Substitutions in a minibinder against a legume glutaredoxin domain

The target, a glutaredoxin domain-containing protein from Fabaceae: MAASYARLTVTALVLIALAPTFLQSSASVSASSVGKFVDETINSHKIVIFSKTYCPYCRRAKALFKELNQIPHVVELDEREDGSQIQEILINIVGKRTVPQVFVNGQHLGGSDDTAAYYESRHLHKLLGIKEEHRDDL

The starting binder, 67 residues long: QRRRLYEDEEEFLREMRRYLRRLARRRGLNVGEDAFDNEEEMERYEDDEDFKRAYKEFERRWRRRRQ

The predicted pose of the binder on its target:
């Protein structure tokens, strides 16, 4: 008389709604859409700076181009709804979360310190196609 | 003359770091000695609302002094 019953209480099959999930986001601001924007921006302008308005190192990078009479195309991430998504895309492209991220002629130049180094060595002048100024320190 | 624009930005950075560190310490925050020293250290605070307010106030004061 061994009763091997499992008293199955009907547990919980209350299906928790795994809710209709895959199509929740109407897709409007998908990663591929934001990625396309970033790629097109980088390749459509001579100078691109991904920036935040309250970032002093972004301010410095902008000043370096202004010193050369160049007007960069600036994308202010903190003023955009998709700014954090853009920042995530940049991590995948350049390996860093920081701002600024500077591109010249579609090529990644780096951040603020990298841009300053290119300026000091005169390589930035060459990348921009402008005349190299003679540095007179005397 | 034009060299001053870049040199002014270096002074801005030095003064900004001093201001933000002093403010953080006054509020009892434990910030490292290298806080705000570079882009990587700044990233830790770049989305902080208190930082954004402090930075904007510093920038406003800086601009007024140079007018």
């Amino acid at each position: 008389m061994a009763a091997s019953y499992a008293r199955l209480t009907v547990t919980a099959l209350v299906l928790i709604a795994l809710a209709p999930t895959f199509l929740q986001s109407s897709a409007s601001v998908s990663a591929s859409s934001v990625g396309k924007f970033v790629d097109e921006t980088i390749n459509s302008h001579k100078i691109v700076i991904f920036s935040k308005t309250y970032c002093p190192y972004c301010r410095r990078a902008k000043a370096l181009f202004k010193e050369l009479n160049q007007i960069p195309h600036v994308v202010e991430l903190d003023e955009r709804e998709d700014g954090s998504q853009i920042q995530e895309i940049l991590i995948n492209i350049v390996g860093k979360r920081t701002v600024p991220q500077v591109f010249v002629n579609g090529q990644h130049l780096g951040g603020s310190d990298d841009t300053a180094a290119y300026y000091e060595s005169r390589h930035l002048h060459k990348l921009l196609g402008i005349k190299e100024e003679h540095r007179d320190d005397l | 003359q034009r060299r001053r624009l870049y040199e002014d930005e270096e002074e801005f950075l030095r003064e900004m770091r001093r201001y933000l560190r002093r403010l953080a310490r006054r509020r009892g925050l434990n910030v490292g000695e290298d806080a705000f020293d570079n882009e990587e250290e700044m990233e830790r605070y770049e989305d902080d609302e208190d930082f954004k307010r402090a930075y904007k106030e510093f920038e406003r004061r800086w601009r007024r002094r140079r007018q």

The site centres on the target's Tyr54, Pro56 and Tyr57, where a loop enters a helix carrying Arg59 and Arg60. Nearby lie a loop from Lys96 to Pro100 and a helix beginning at Ser112. The binder's first helix rests against the arginine-bearing helix, its second reaches the Lys96 loop, and its third covers target Tyr54.

Every structure and outcome here is computed, and none rests on a binding measurement. Each candidate is made from, and compared with, the incumbent, the best design so far. Substitutions are always in the binder, and since they come in groups, their individual effects are inferred.

The first candidate has alanine in place of Leu5, tyrosine in place of Arg17 and lysine in place of Phe36. Leu5 packs on target Lys66, while Arg17 and the Phe36 backbone hydrogen-bond to target Tyr57. Predicted affinity falls. Ala5 makes a backbone hydrogen bond to target Glu67, but both bonds to Tyr57 vanish, probably the greater loss.

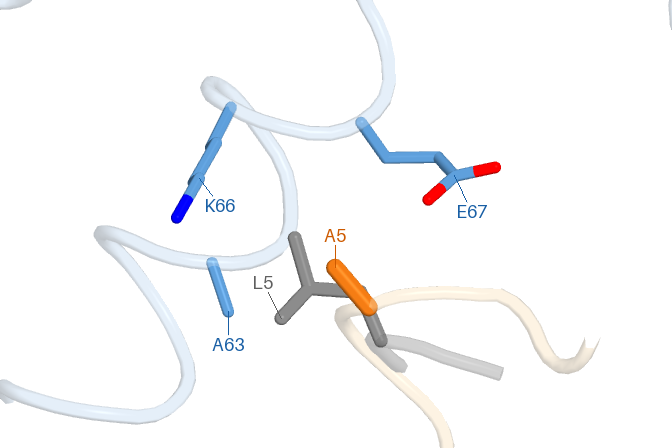
Alanine in place of Leu5 near target Lys66 and Glu67, with the old side chain gray, the new one orange and target residues blue. Throughout, dashed lines are the polar contacts of just the one model drawn; the description keeps to bonds found in a majority of the models.

Next come aspartate in place of Glu39, which lies among target Tyr57, Thr98, Pro100 and Ser112, and glutamine in place of Glu46, which salt-bridges target Lys52. The predicted effect is positive, making this the incumbent. Asp39 touches less but keeps Tyr57 and a hydrogen bond to the Ser112 backbone, while Gln46 and binder Asp47 pack on target Tyr54. A shorter acid may fit better, though the contacts do not clearly explain the gain.

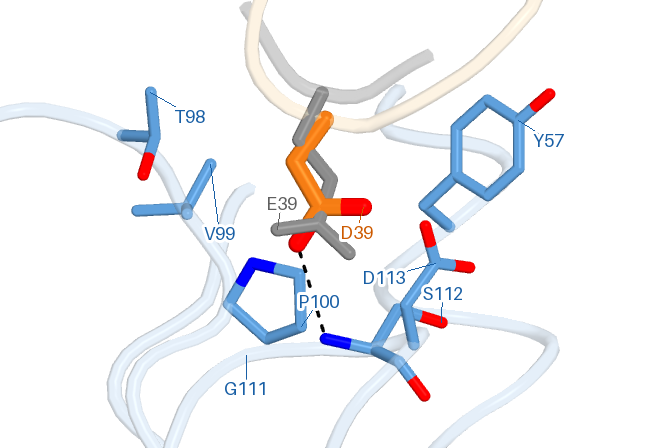
Aspartate in place of Glu39, with target Tyr57, Pro100, Ser112 and Asp113.

Another candidate puts tyrosine in place of Leu20, leucine in place of Met42 and methionine in place of Tyr55. Leu20 has no steady contact, and the other two flank target Pro56. It is predicted to bind more tightly and becomes the incumbent. Leu42 and Met55 keep their predecessors' partners, Tyr20 grazes target Tyr54 and Pro56, and Asp39 settles on target Pro100, away from the like charge of Asp113. Better enclosure of the nonpolar Pro56 ring may contribute.

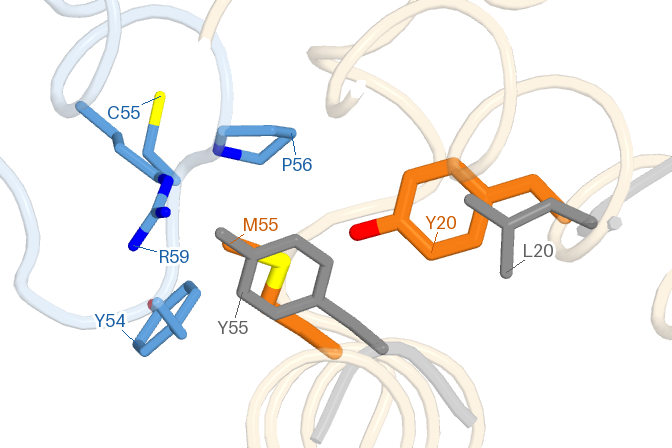
Methionine in place of Tyr55 and tyrosine in place of Leu20, near target Tyr54 and Pro56.

Arginine in place of Leu5, methionine in place of Phe12 and glutamate in place of Asp39 alter contacts with target Lys66, Arg59 and Ser112, respectively. Predicted affinity decreases sharply. Met12 still packs on Arg59, but Arg5 loses contact, and Glu39 leaves target Pro100 and approaches Asp113, where repulsion plausibly costs something.

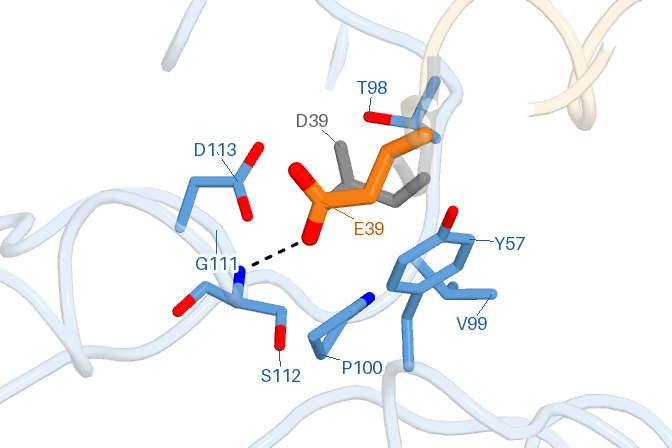
Glutamate in place of Asp39, with target Pro100, Ser112 and Asp113.

Histidine in place of Tyr20, which grazes target Pro56, is paired with aspartate in place of Glu59, which salt-bridges target Arg59. The candidate underperforms badly in silico. His20 makes no steady contact and Asp59 only brushes the arginine, suggesting that this bridge needs glutamate's length.

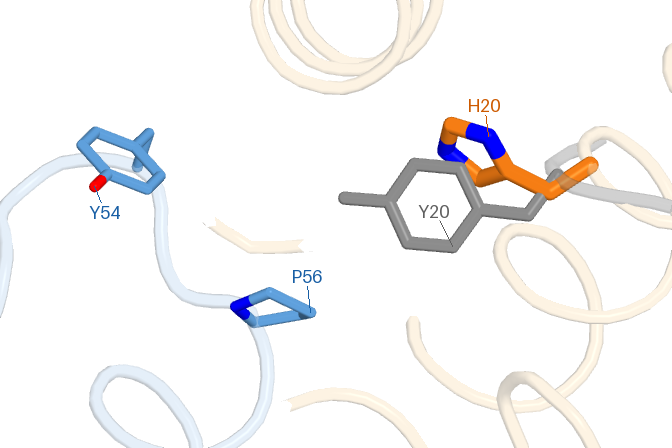
Histidine in place of Tyr20, near target Tyr54 and Pro56.

The next candidate has methionine in place of Phe12, which rests on target Arg59, and tyrosine in place of Leu13, which sits among target Pro56, Tyr57 and Arg60. The predicted effect is strongly negative, and no reliable pose emerges. Met12 allowed a pose earlier, so suspicion falls on an aromatic ring crowding the space at 13.

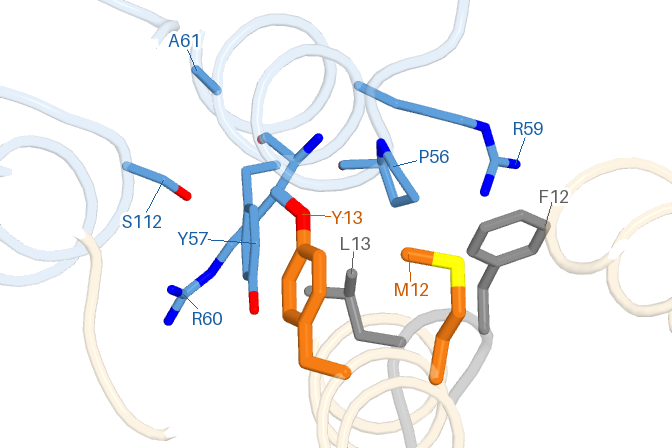
Tyrosine in place of Leu13 and methionine in place of Phe12, near target Pro56, Tyr57, Arg59 and Arg60.

Glutamine in place of Leu42, which packs on target Pro56 and Tyr57, comes with tyrosine in place of Trp62, which skims target Arg59. Predicted affinity falls steeply. Gln42 keeps only Tyr57, Tyr62 has no steady partner, and binder Met55 slips off target Tyr54. A polar amide is probably poor cover for proline.

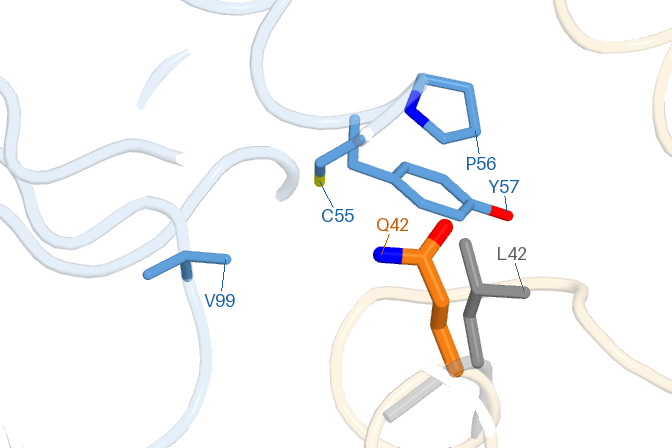
Glutamine in place of Leu42, beside target Pro56 and Tyr57.

Now there is valine in place of Leu5, aspartate in place of Glu10, leucine in place of Lys52 and aspartate in place of Met55. Leu5 touches target Lys66, Glu10 salt-bridges target Arg60, and the other two pack on target Tyr54. This design is predicted to bind far more weakly, with no dependable placement. Putting a charge on nonpolar surface at 55 and shortening the acid at 10 are both plausible causes.

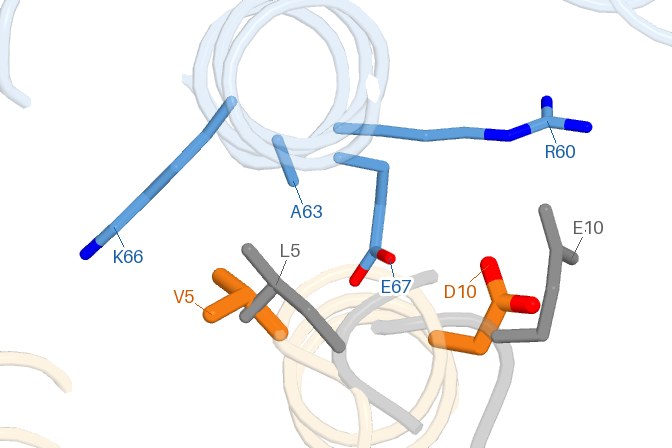
Valine in place of Leu5 and aspartate in place of Glu10, near target Arg60 and Lys66.

Another candidate carries tryptophan in place of Glu10, phenylalanine in place of Leu13 and tryptophan in place of Tyr20, whose contacts centre on target Arg60 and Pro56. Predicted affinity decreases greatly, and the complex cannot be modelled with confidence. Bulk at 13 is again suspect, as is removing the acid that pairs with Arg60.

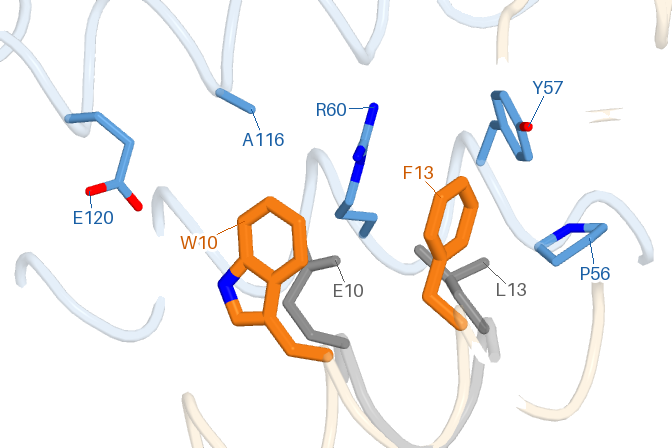
Phenylalanine in place of Leu13 and tryptophan in place of Glu10, near target Pro56, Tyr57 and Arg60.

Next are glutamate in place of Asp8, tyrosine in place of Met55, phenylalanine in place of Lys56 and glutamate in place of Arg61. Only Met55 has steady contacts, with target Tyr54 and Pro56. Predicted affinity rises, and this becomes the incumbent. The restored Tyr55 covers the same pair, Phe56 newly packs on target Thr53 and Tyr54, and the glutamates stay clear of the target. The added aromatic packing is the likeliest explanation.

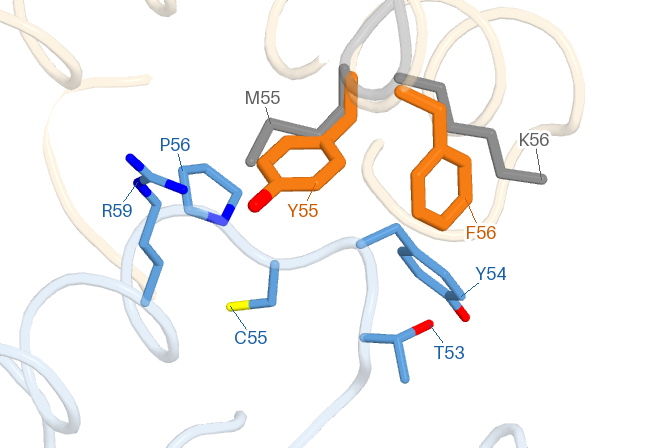
Tyrosine in place of Met55 and phenylalanine in place of Lys56, near target Thr53, Tyr54 and Pro56.

Leucine in place of Tyr6 joins phenylalanine in place of Tyr20, leucine in place of Asn38 and arginine in place of Lys52. The old residues contact target Leu64 and Tyr119, Pro56, Tyr57, and Tyr54, respectively. The predicted effect is large and negative. Leu6 and Arg52 still pack, but Phe20 disengages, and binder residues 36 to 38 all lose their backbone hydrogen bonds to Tyr57. Disturbing that loop probably matters.

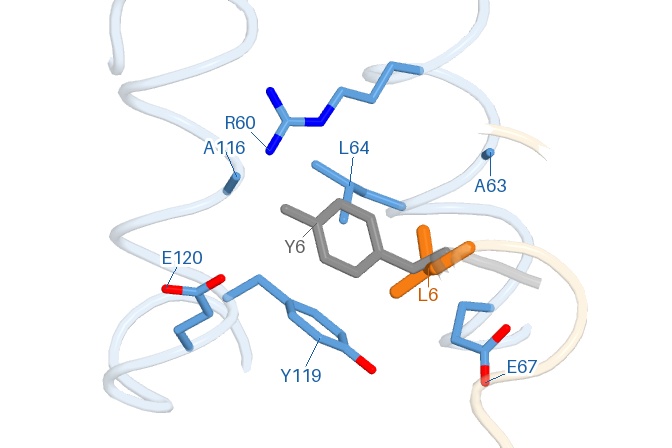
Leucine in place of Tyr6, near target Ala63, Leu64, Glu67 and Tyr119.

The next set is lysine in place of Leu5, tryptophan in place of both Glu10 and Asn38, and serine in place of Asp47. Leu5 packs on target Ala63 and Lys66, Glu10 and Asp47 salt-bridge target Arg60 and Lys52, and Asn38 bonds to target Tyr57. The candidate heavily underperforms in silico, leaving its pose uncertain. Removing both bridging acids could account for that.

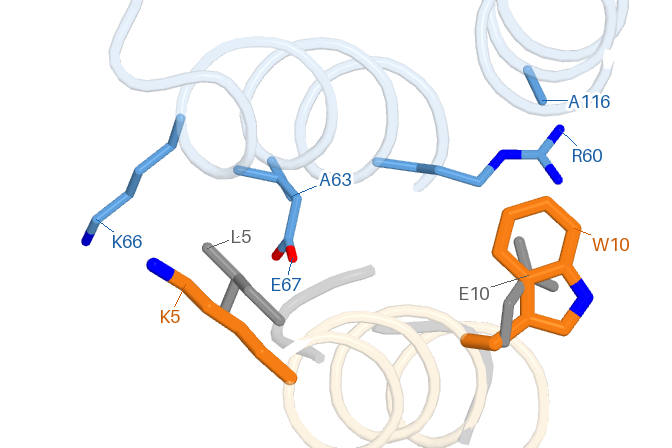
Lysine in place of Leu5 and tryptophan in place of Glu10, overlaid on the incumbent's pose near target Arg60 and Lys66.

Serine in place of Arg4, which brushes target Glu67 and Tyr119, accompanies arginine in place of Leu5, which lies on target Ala63 and Lys66. Predicted affinity is about unchanged, and the incumbent stays. Both new residues touch only lightly. This edge seems tolerant, so Arg5 probably did not drive the earlier steep fall.

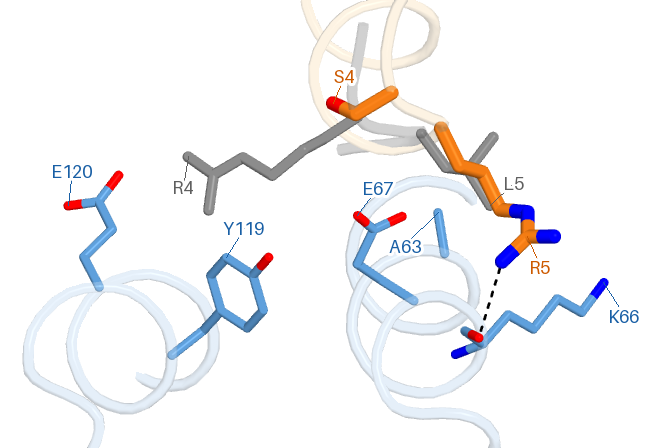
Arginine in place of Leu5 and serine in place of Arg4, near target Ala63, Lys66 and Glu67.

Then come arginine in place of Tyr6, which packs on target Leu64 and Tyr119, tyrosine in place of Leu13 and arginine in place of Tyr55, both neighbours of target Pro56. The design is predicted to bind much more weakly and finds no convincing pose. It repeats the ring at 13 and brings positive charges toward an already basic face, either of which might be responsible.

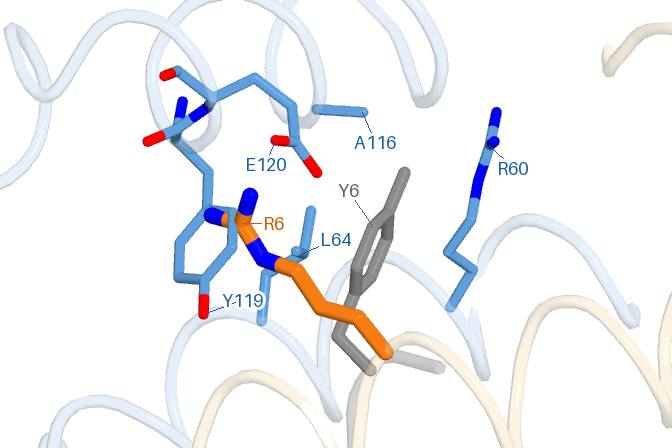
Arginine in place of Tyr6, overlaid on the incumbent's pose near target Arg60, Leu64 and Tyr119.

Another candidate has alanine in place of Arg4, aspartate in place of Glu9, asparagine in place of Tyr20 and alanine in place of Leu42. Arg4 skims target Glu67, Glu9 salt-bridges and packs on target Arg59, and the other two touch target Pro56. Predicted affinity decreases. Asp9 keeps the bridge but not that packing, and neither Asn20 nor Ala42 reaches Pro56. Uncovering the proline is a likely cost.

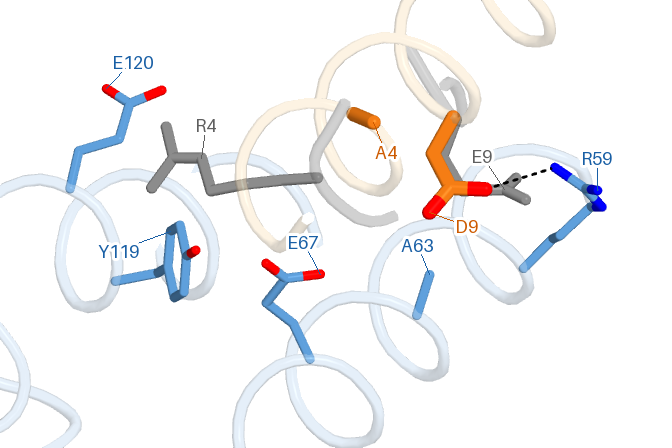
Aspartate in place of Glu9 and alanine in place of Arg4, near target Arg59, Ala63 and Glu67.

Leucine in place of Phe12, on target Arg59, is combined with glycine in place of Asp47, which salt-bridges target Lys52 and hydrogen-bonds to Tyr54. Predicted affinity falls a long way. Leu12 retains its partner, but Gly47 holds nothing, and binder Asp39 loses its bond to target Ser112. Glycine removes a polar anchor and may also loosen the loop.

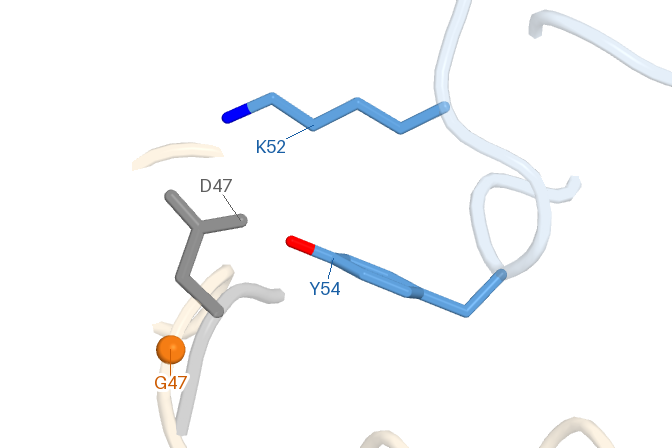
Glycine in place of Asp47, near target Lys52 and Tyr54.

Isoleucine in place of Tyr20, which packs on target Pro56, comes with tyrosine in place of Glu43, which salt-bridges target Arg97. The predicted effect is strongly negative. Tyr43 packs on target Arg97 and Thr98 but cannot pair charges, and Ile20 falls out of contact. Both losses may contribute.

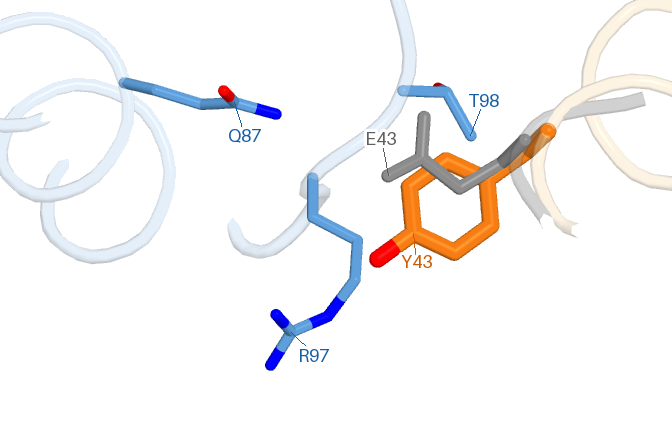
Tyrosine in place of Glu43, near target Arg97 and Thr98.

Next are serine in place of Arg4, proline in place of Leu5, leucine in place of Tyr6 and alanine in place of Gln46. The first three lie around target Glu67 and Tyr119, and Gln46 packs on target Cys55. The candidate underperforms in silico. Ser4 hydrogen-bonds to Glu67 and Leu6 packs broadly, but Pro5 and Ala46 make only glancing contact. Binder Asp47 and Phe56 also lose packing on target Tyr54 and Thr53, respectively, perhaps outweighing the gains.

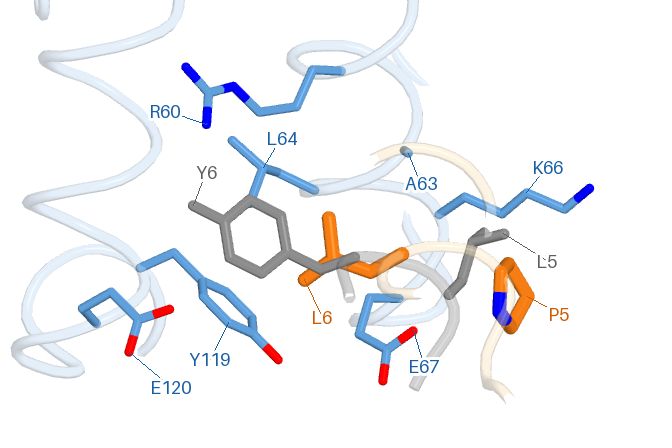
Leucine in place of Tyr6 and proline in place of Leu5, near target Ala63, Leu64, Glu67 and Tyr119.

Another candidate puts tryptophan in place of Phe12, leucine in place of Phe36 and asparagine in place of Glu43, which contact target Arg59, Tyr57 and Arg97, respectively. It is predicted to bind more weakly. Trp12 adds packing on target Pro56, Leu36 keeps the backbone bond, and Asn43 bonds to the backbone of target Val99. The Arg97 salt bridge is again missing, a plausible cause.

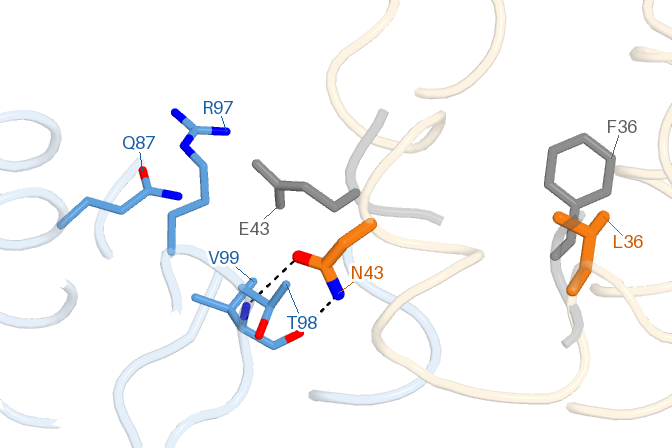
Asparagine in place of Glu43 and leucine in place of Phe36, near target Arg97, Thr98 and Val99.

The best design overall is the tenth candidate, which carries Glu8, Tyr20, Asp39, Leu42, Gln46, Phe56 and Glu61. It far outperforms the start in silico, with a confidently modelled interface.

Its sequence: QRRRLYEEEEEFLREMRRYYRRLARRRGLNVGEDAFDNDEELERYQDDEDFKRAYFEFEREWRRRRQ

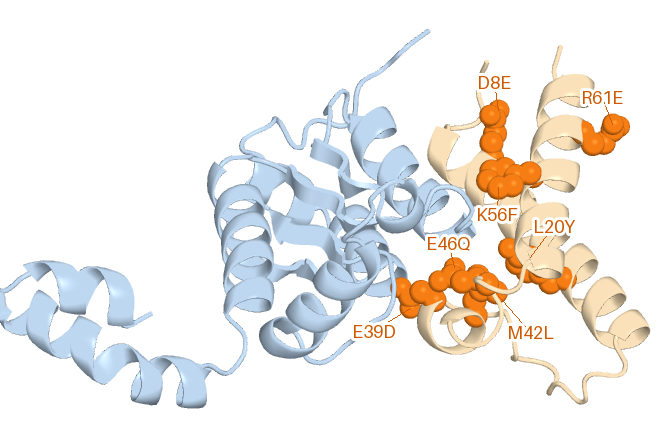
The final complex, with the target pale blue, the binder pale orange and side chains that differ from the start as orange spheres.

The predictions favor nonpolar cover for target Tyr54, Pro56 and Tyr57, supplied by binder Leu13, Met16, Tyr20, Leu42, Tyr55 and Phe56. Binder Arg17 and the backbone of residues 36 to 38 hydrogen-bond to Tyr57. Around this core they favor acids facing the target's basic residues: Glu9 and Glu59 for Arg59, Glu10 for Arg60, Glu40 for Lys96, Glu43 for Arg97 and Asp47 for Lys52. At binder position 39, near target Asp113, aspartate appears preferable to glutamate, while positions 4 and 5 allow some freedom. Although no substitution is tested alone, the predictions argue against aromatics at 13, small or polar residues at 42, charges at 55, replacing Tyr20, and shortening or removing the bridging acids.